# Side-chain preferences at a designed interface with LD-carboxypeptidase

The binder covers a surface of bacterial LD-carboxypeptidase made up of helices, exposed strand and the neighbouring loops. It is a 73-residue minibinder that presents helices, loops and a short strand of its own. All structures and outcomes described here are computed rather than measured.

Target sequence: MLLPKSLKYGDTIGIYSPSSPVTYTSPKRFERAKSYLQQKGFHILEGSLTGRYDFYRSGSIQERAEELNVLIRNPNISCIMSTIGGMNSNSILPYIDYDAFLKNPKIMIGYSDATALLLAIYAKTGIPTFYGPALVPSFGEFEPFVDCTYKYFAEALLHDHSL

Starting binder sequence: SRERRERARRIRERYVRATVRLIREGRYDAAGRVARRLDRHIRRTLAIDEGIVVKIKGGRIVPPPLLERALAS

Structure prediction before any mutation:
């Protein structure tokens, strides 16, 4: 069974919006979260729906699935992190490129509504996934909460060994 | 207490297995509903704050050592 490699400083975290358009509706919190992780030594690659709005969603089912699939297929991304959850993540489950994830495993992390995506990747590939912080609600917090979040994030993902 | 943590772990494992089964059967709406229940259960029984990280592996949820030490105290 393939395992995702541990996260290292200088690695790229890809962000995607599987449900709610939080990067549009909460731009200050989004920028704070992005800046926090950049200051910790990571690059952020924004998924195609970042900053966009389609009513109560970030985009159509097809657009949301393709945003995630582009990140899955990108060999230069070490970690895929959801921007937030919502009520719509389960709608993209049939369209995820599970074969691409199996071929190039990477850290998949999120919580709330995104939990369905974590379990789907695990169910279809056997590769471990991570219930943990989402970009905006977790890393968009202020001290001391954001630092506590980062402590657990770093402890879990920044080891020298395969996860 | 140890007994409470073990009961919570068994419940998490049941939610993981149910969601995985539903996904493999293509029952994605039902899988989404069970996954949301798992999310709420994890937050209630494992989270010290909203930022915890736990691994989904081998049909179960695996807490990191830092969290295990915090829960034991």
């Amino acid at each position: 069974m393939l395992l995702p490699k541990s996260l290292k400083y200088g690695d790229t975290i890809g962000i995607y919006s599987p449900s709610s358009p939080v990067t549009y509706t909460s731009p200050k919190r989004f920028e704070r979260a992005k800046s926090y992780l950049q200051q910790k030594g990571f690059h952020i690659l924004e998924g195609s729906l970042t900053g966009r709005y389609d009513f109560y969603r970030s985009g159509s089912i097809q657009e949301r699935a393709e945003e995630l699939n582009v990140l899955i297929r990108n060999p230069n991304i070490s970690c895929i992190m959801s921007t937030i959850g919502g009520m719509n993540s389960n709608s993209i489950l049939p369209y995820i490129d599970y074969d691409a994830f199996l071929k190039n495993p990477k850290i998949m992390i999120g919580y709330s509504d995104a939990t369905a995506l974590l379990l789907a990747i695990y169910a279809k590939t056997g590769i471990p996934t991570f219930y943990g912080p989402a970009l905006v609600p977790s890393f968009g917090e202020f001290e001391p909460f954001v630092d506590c979040t980062y402590k657990y994030f770093a402890e879990a993902l920044l080891h020298d060994h395969s996860l | 207490s140890r007994e409470r943590r073990e009961r919570a772990r068994r419940i998490r494992e049941r939610y993981v297995r149910a969601t995985v089964r539903l996904i493999r059967e293509g029952r994605y709406d039902a899988a989404g509903r069970v996954a949301r229940r798992l999310d709420r259960h994890i937050r209630r029984t494992l989270a010290i704050d909203e930022g915890i990280v736990v691994k989904i592996k081998g049909g179960r949820i695996v807490p990191p050592p830092l969290l295990e030490r915090a829960l034991a105290s």

Each round alters the incumbent, the best design so far, and is compared with it. Changes always refer to binder residues.

## The contact surface from helix 2 to helix 3

Round 1 combines R43K, D49E and L66I. R43 in helix 2 rests on target Y111, loop residue D49 on C148, and L66 in helix 3 on Y152 and E155. The predicted effect is neutral, and the incumbent stays. K43 and I66 keep the same partners, while E49 leaves C148 at no apparent cost.

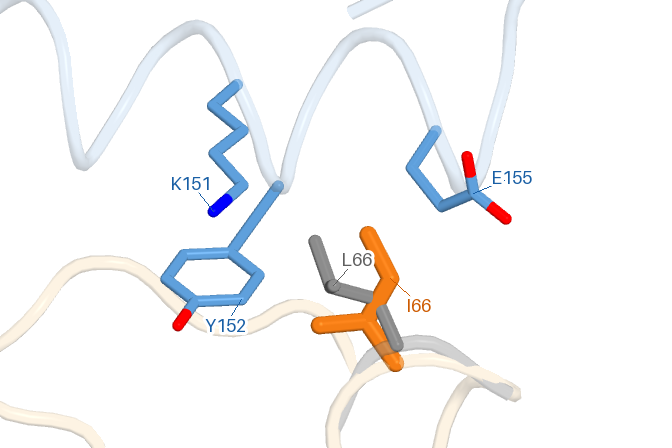
L66I beside target K151, Y152 and E155, with the old side chain gray, the new one orange and target residues blue. In every panel, a dashed line is a polar contact in that particular model; the text counts only contacts that most of the models share.

Round 2 makes I56Y, G59Q and L66F. Strand residue I56 packs against target L118, L119 and Y122 and pairs its backbone with T129. The backbone of G59 hydrogen-bonds to Y122, and L66 lies on Y152 and E155. The variant performs about equally in silico and is not kept. The binder shifts: Y56 and Q59 have no steady partner, and F66 moves to target Y131. The tie therefore says little about what suits the original pose.

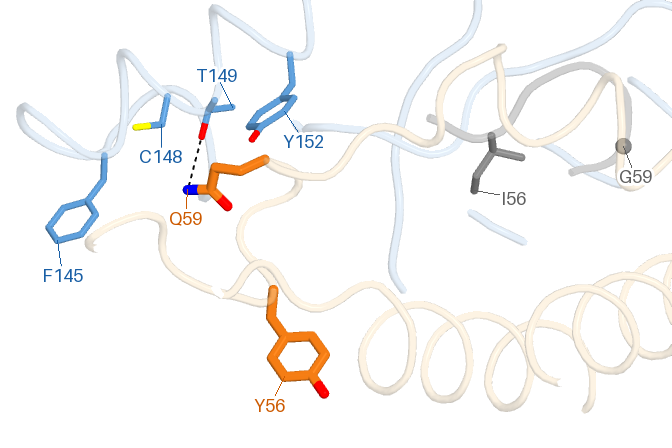
I56Y and G59Q, with the old binder laid onto the new pose, near target F145, C148, T149 and Y152.

Round 3 brings Y28F, A35K and D49E. In helix 2, Y28 covers target L93 and P94 and A35 meets T115 and A116, while D49 touches C148. The modelled interface deteriorates sharply. F28 and K35 keep their packing and gain hydrogen bonds, but binder D39 loses its bonds to target S112 and Y131, and D29 its bond to N90. Lysine, now bonded to the S112 backbone, may crowd a site sized for alanine, though its effect is not isolated.

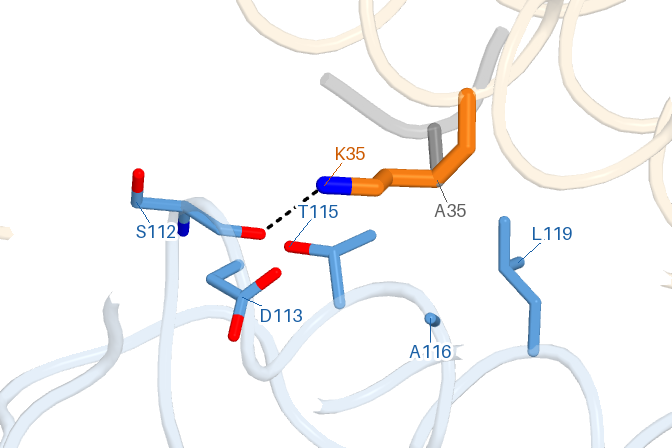
A35K beside target S112, D113, T115, A116 and L119.

Round 4 tests K57V, at a strand position touching target P128. Predicted binding is essentially unchanged, so the incumbent stands. Valine keeps P128 and adds M1, suggesting that the lysine charge matters little.

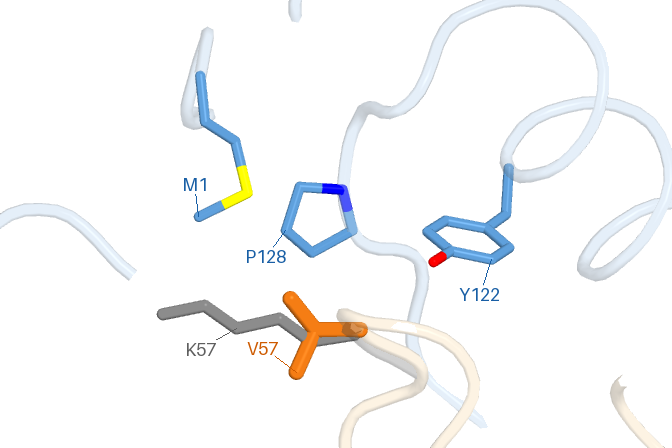
K57V with target M1, Y122 and P128.

## Helix contacts at target A123, S112 and Y131

Round 5 joins R24W, D39L and P64R. R24 in helix 1 packs on target A123 and hydrogen-bonds to its backbone. D39 bonds to the S112 backbone and to Y131, and loop residue P64 has no steady partner. The variant underperforms badly in silico, and no reliable pose emerges. Leucine cannot make the side-chain hydrogen bonds of aspartate, which is one possible cause among the changes.

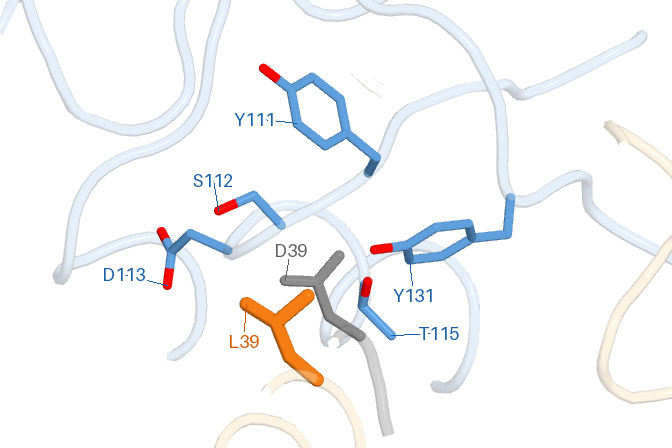
D39L with target Y111, S112, D113, T115 and Y131.

Round 6 applies R24M, D39F and L66R to the residues that contact target A123, S112/Y131 and Y152/E155, respectively. This is expected to be a weaker binder. M24 and F39 still pack but lose their hydrogen bonds. R66 forms a salt bridge with target E155, yet sits near the like charge of K151. Packing alone may be a poor substitute for the lost polar contacts.

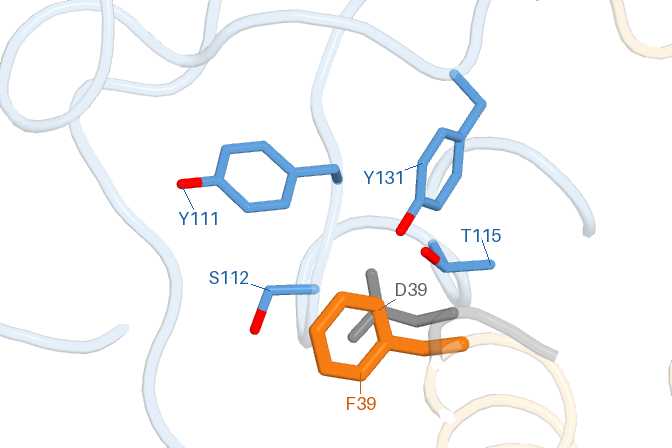
D39F against target Y111, S112, T115 and Y131.

## The strand and its flanking helices

Round 7 introduces V54L in the binder strand, where valine packs on target Y131 and pairs with its backbone. The modelled interface improves, and the variant becomes the incumbent. Leucine keeps both interactions, and binder I61 now also reaches Y131, although some contacts elsewhere fade. The longer side chain may seat the strand better against the aromatic ring.

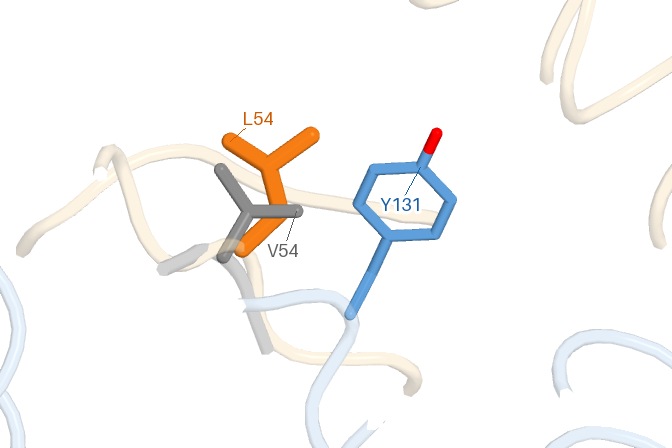
V54L beside target Y131.

Round 8 combines V20A, K55R and A70K. V20 in helix 1 touches target Y122 and A123. K55 lies over P128 and F130 and bonds to the L163 backbone, while A70 has no steady contact. The variant outperforms the incumbent in silico, and all three changes are carried forward. A20 retains only A123, R55 adds a bond to the S162 backbone, and K70 forms a salt bridge with E155. The new polar contacts may account for the gain, but no change is tested alone.

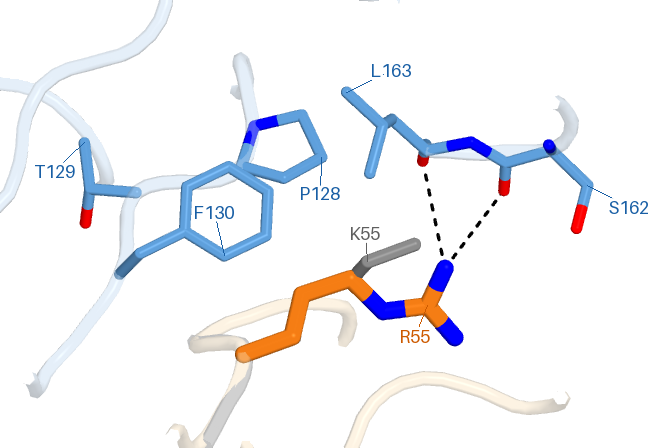
K55R with target P128, T129, F130, S162 and L163.

Round 9 alters helix 2 with A35N, D39E and R43I. A35 sits against target T115 and A116, D39 bonds to S112 and Y131, and R43 now only grazes Y111, S112 and Y131. The predicted effect is strongly negative. N35 and E39 retain their partners, with E39 also bonding to T115, while I43 has none. Binder A20 and I23 lose target A123, so the larger side chains at 35 and 39 may disturb how the helices sit.

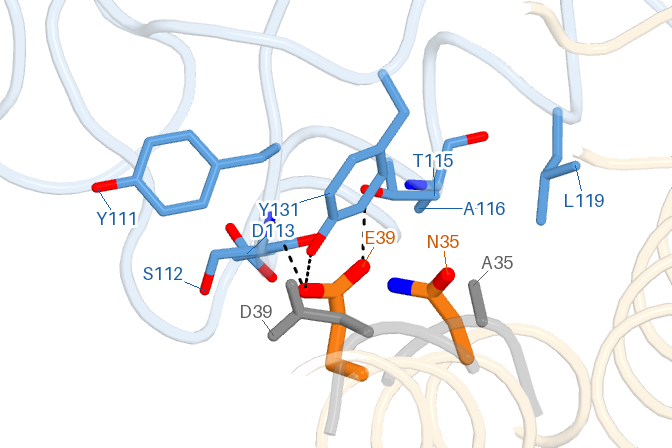
D39E and A35N with target Y111, S112, D113, T115, A116, L119 and Y131.

Round 10 makes I23V in helix 1, where isoleucine contacts target L119, A120, A123 and K124. The modelled interface is about as good as before, and I23 is retained. Valine gives up L119 but apparently fills enough of this largely nonpolar patch.

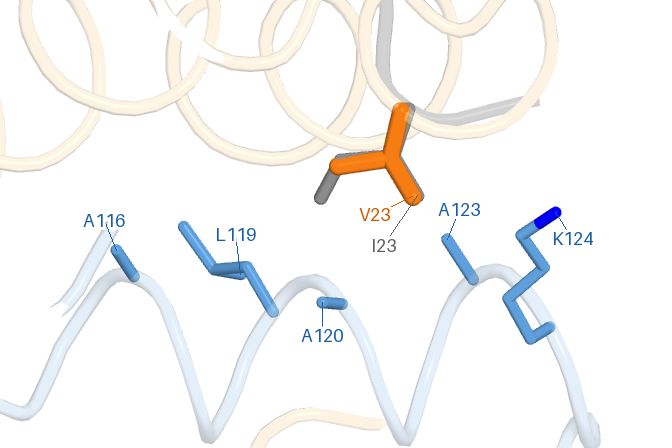
I23V facing target A116, L119, A120, A123 and K124.

Round 11 tests I56K, replacing the strand residue that packs on target L118, L119 and Y122 and pairs with T129. The variant is expected to be a much weaker binder. The pose shifts, K56 has no steady partner, and binder L54 loses its backbone pairing with Y131. A charge probably suits this hydrophobic site poorly. Tyrosine also accompanied a shift in round 2, though without a predicted penalty.

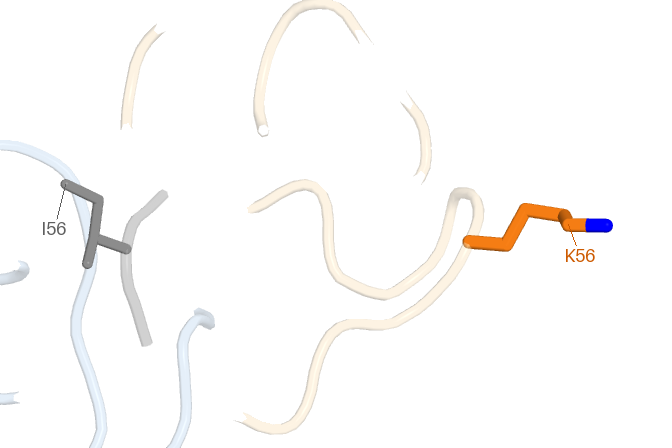
I56K, with the old binder laid onto the new pose and no target residue close enough to draw.

Round 12 brings R36K, V53K and P64E. R36 in helix 2 brushes target M87, while loop residues V53 and P64 both now pack on F130 and A156. The modelled interface deteriorates greatly. In a shifted pose, K36 grazes D113, K53 has no steady contact, and E64 takes over the backbone pairing with Y131 from L54. Placing charges on a nonpolar patch plausibly dislodges the strand.

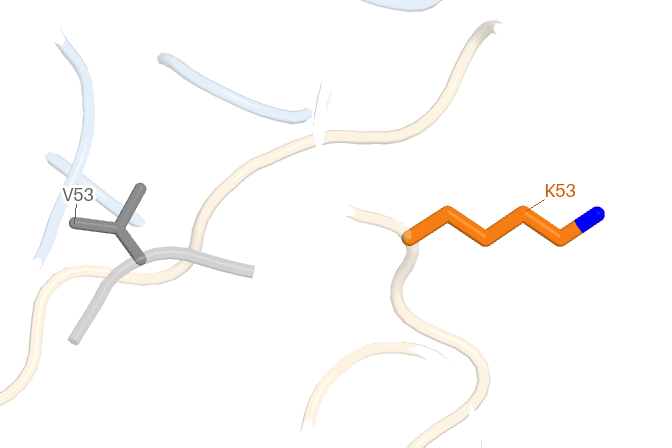
V53K, with the old binder laid onto the new pose and no target residue within drawing range.

Round 13 combines I23G, R36I and P65N. I23 covers target L119, A120, A123 and K124, whereas R36 only skims M87 and P65 skims D160 and S162. The predicted effect is negative and large. I36 packs on D113, but G23 and N65 lack steady partners, and binder A20 and R24 lose A123. Unlike valine, glycine leaves the patch unfilled and tends to destabilize helices, making it a likely contributor.

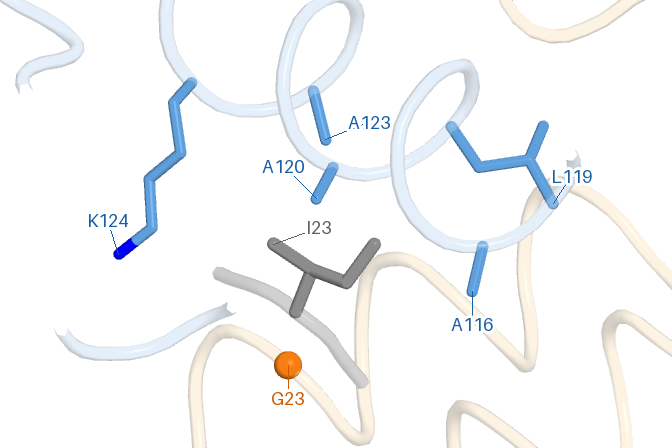
I23G facing target A116, L119, A120, A123 and K124.

## The region around target Y152 and E155

Round 14 makes G32A, K57S and P64S. G32 in helix 2 lightly touches target N90 and A116, K57 rests on P128, and P64 on F130 and A156. The variant is expected to be a stronger binder and becomes the incumbent. A32 packs on N90, S57 keeps P128, and S64 hydrogen-bonds to E155. Binder D49 also engages C148 and Y152. Alanine's helix preference and the new hydrogen bonds could each contribute.

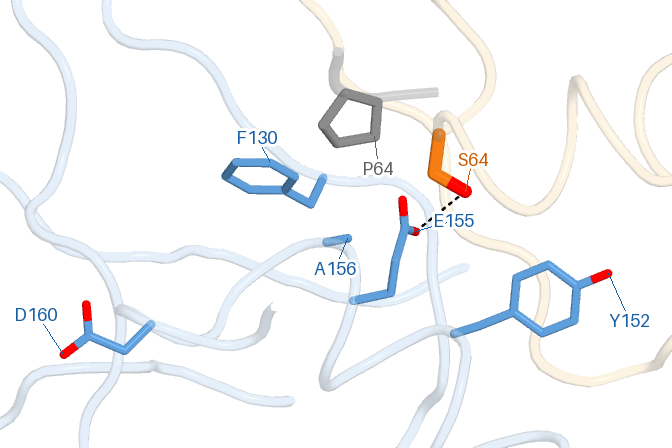
P64S with target F130, Y152, E155, A156 and D160.

Round 15 tries L66F alone. Leucine now packs on target K151, Y152 and E155, with a backbone hydrogen bond to E155. The variant underperforms in silico. Phenylalanine keeps the packing, but the backbone bond disappears, and binder S64 and P65 also lose E155. The ring may be too bulky for this pose, which differs from the one it occupied in round 2.

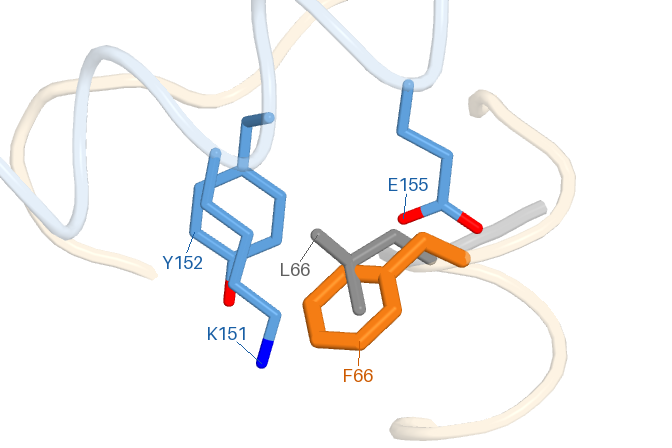
L66F against target K151, Y152 and E155.

Round 16 substitutes the same leucine, lying on target K151, Y152 and E155, through L66E. The modelled interface deteriorates. Glutamate makes only faint contact with E155, and binder D49 loses C148 and Y152. Lost hydrophobic packing and repulsion from E155 are plausible causes.

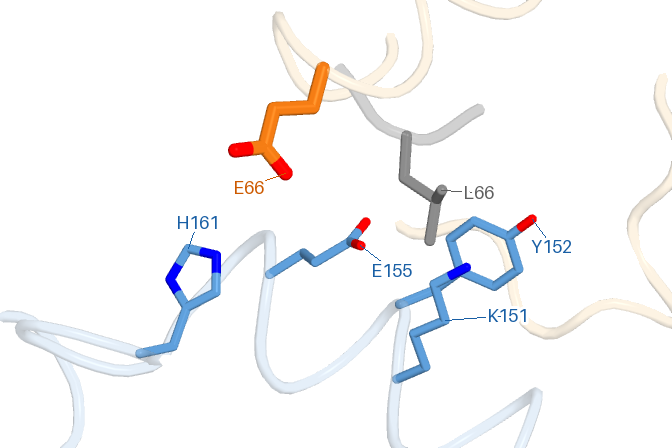
L66E near target K151, Y152, E155 and H161.

Round 17 combines D39L, I56R and K70I. D39 bonds to target S112 and Y131, I56 packs on L118, L119 and Y122, and K70 now just brushes Y152. The variant is expected to be a far weaker binder, and its placement is uncertain. Removing the aspartate's bonds and putting a charge at 56 both echo earlier losses, but their effects cannot be separated.

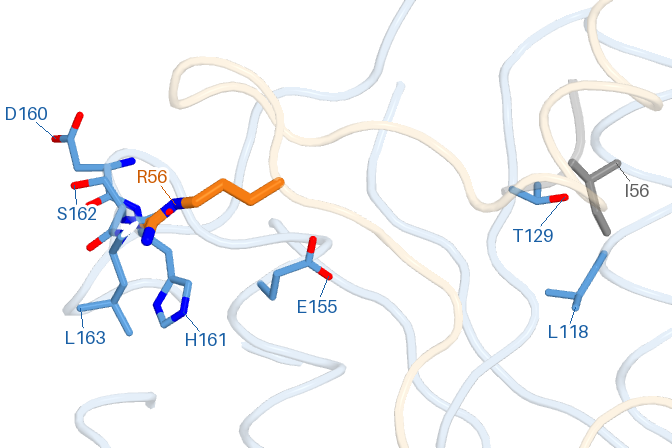
I56R, with the variant laid onto the earlier pose, near target L118, T129, E155, D160, H161, S162 and L163.

## What the target favors

The best design is the incumbent from round 14, carrying V20A, G32A, V54L, K55R, K57S, P64S and A70K. It far outperforms the start in silico, and its interface is predicted with confidence.

Final binder sequence: SRERRERARRIRERYVRATARLIREGRYDAAARVARRLDRHIRRTLAIDEGIVLRISGGRIVPSPLLERKLAS

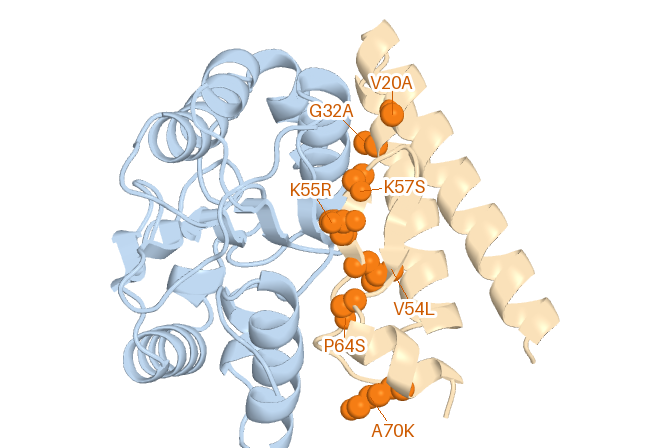
The final complex, with the target pale blue, the binder pale orange and side chains that differ from the start as orange spheres.

The predictions favor a binder strand paired with target T129 and Y131 and supported by aliphatic side chains: leucine at 54, isoleucine at 56 and valine at neighbouring 53. On the helices, they favor isoleucine or valine at 23 and leucine at 66, where isoleucine was tolerated in an earlier design. Evidence from combined changes supports keeping alanine at 35, aspartate at 39 for target S112 and Y131, and arginine at 24 for the A123 backbone. A32, R55, S64 and K70 belong to favorable combinations without individual proof, and position 57 appears permissive.

The predictions argue most directly against lysine at 56 and phenylalanine or glutamate at 66. With less certainty, they disfavor a charge at 53, glycine at 23, a larger residue at 35 and any tested replacement of D39.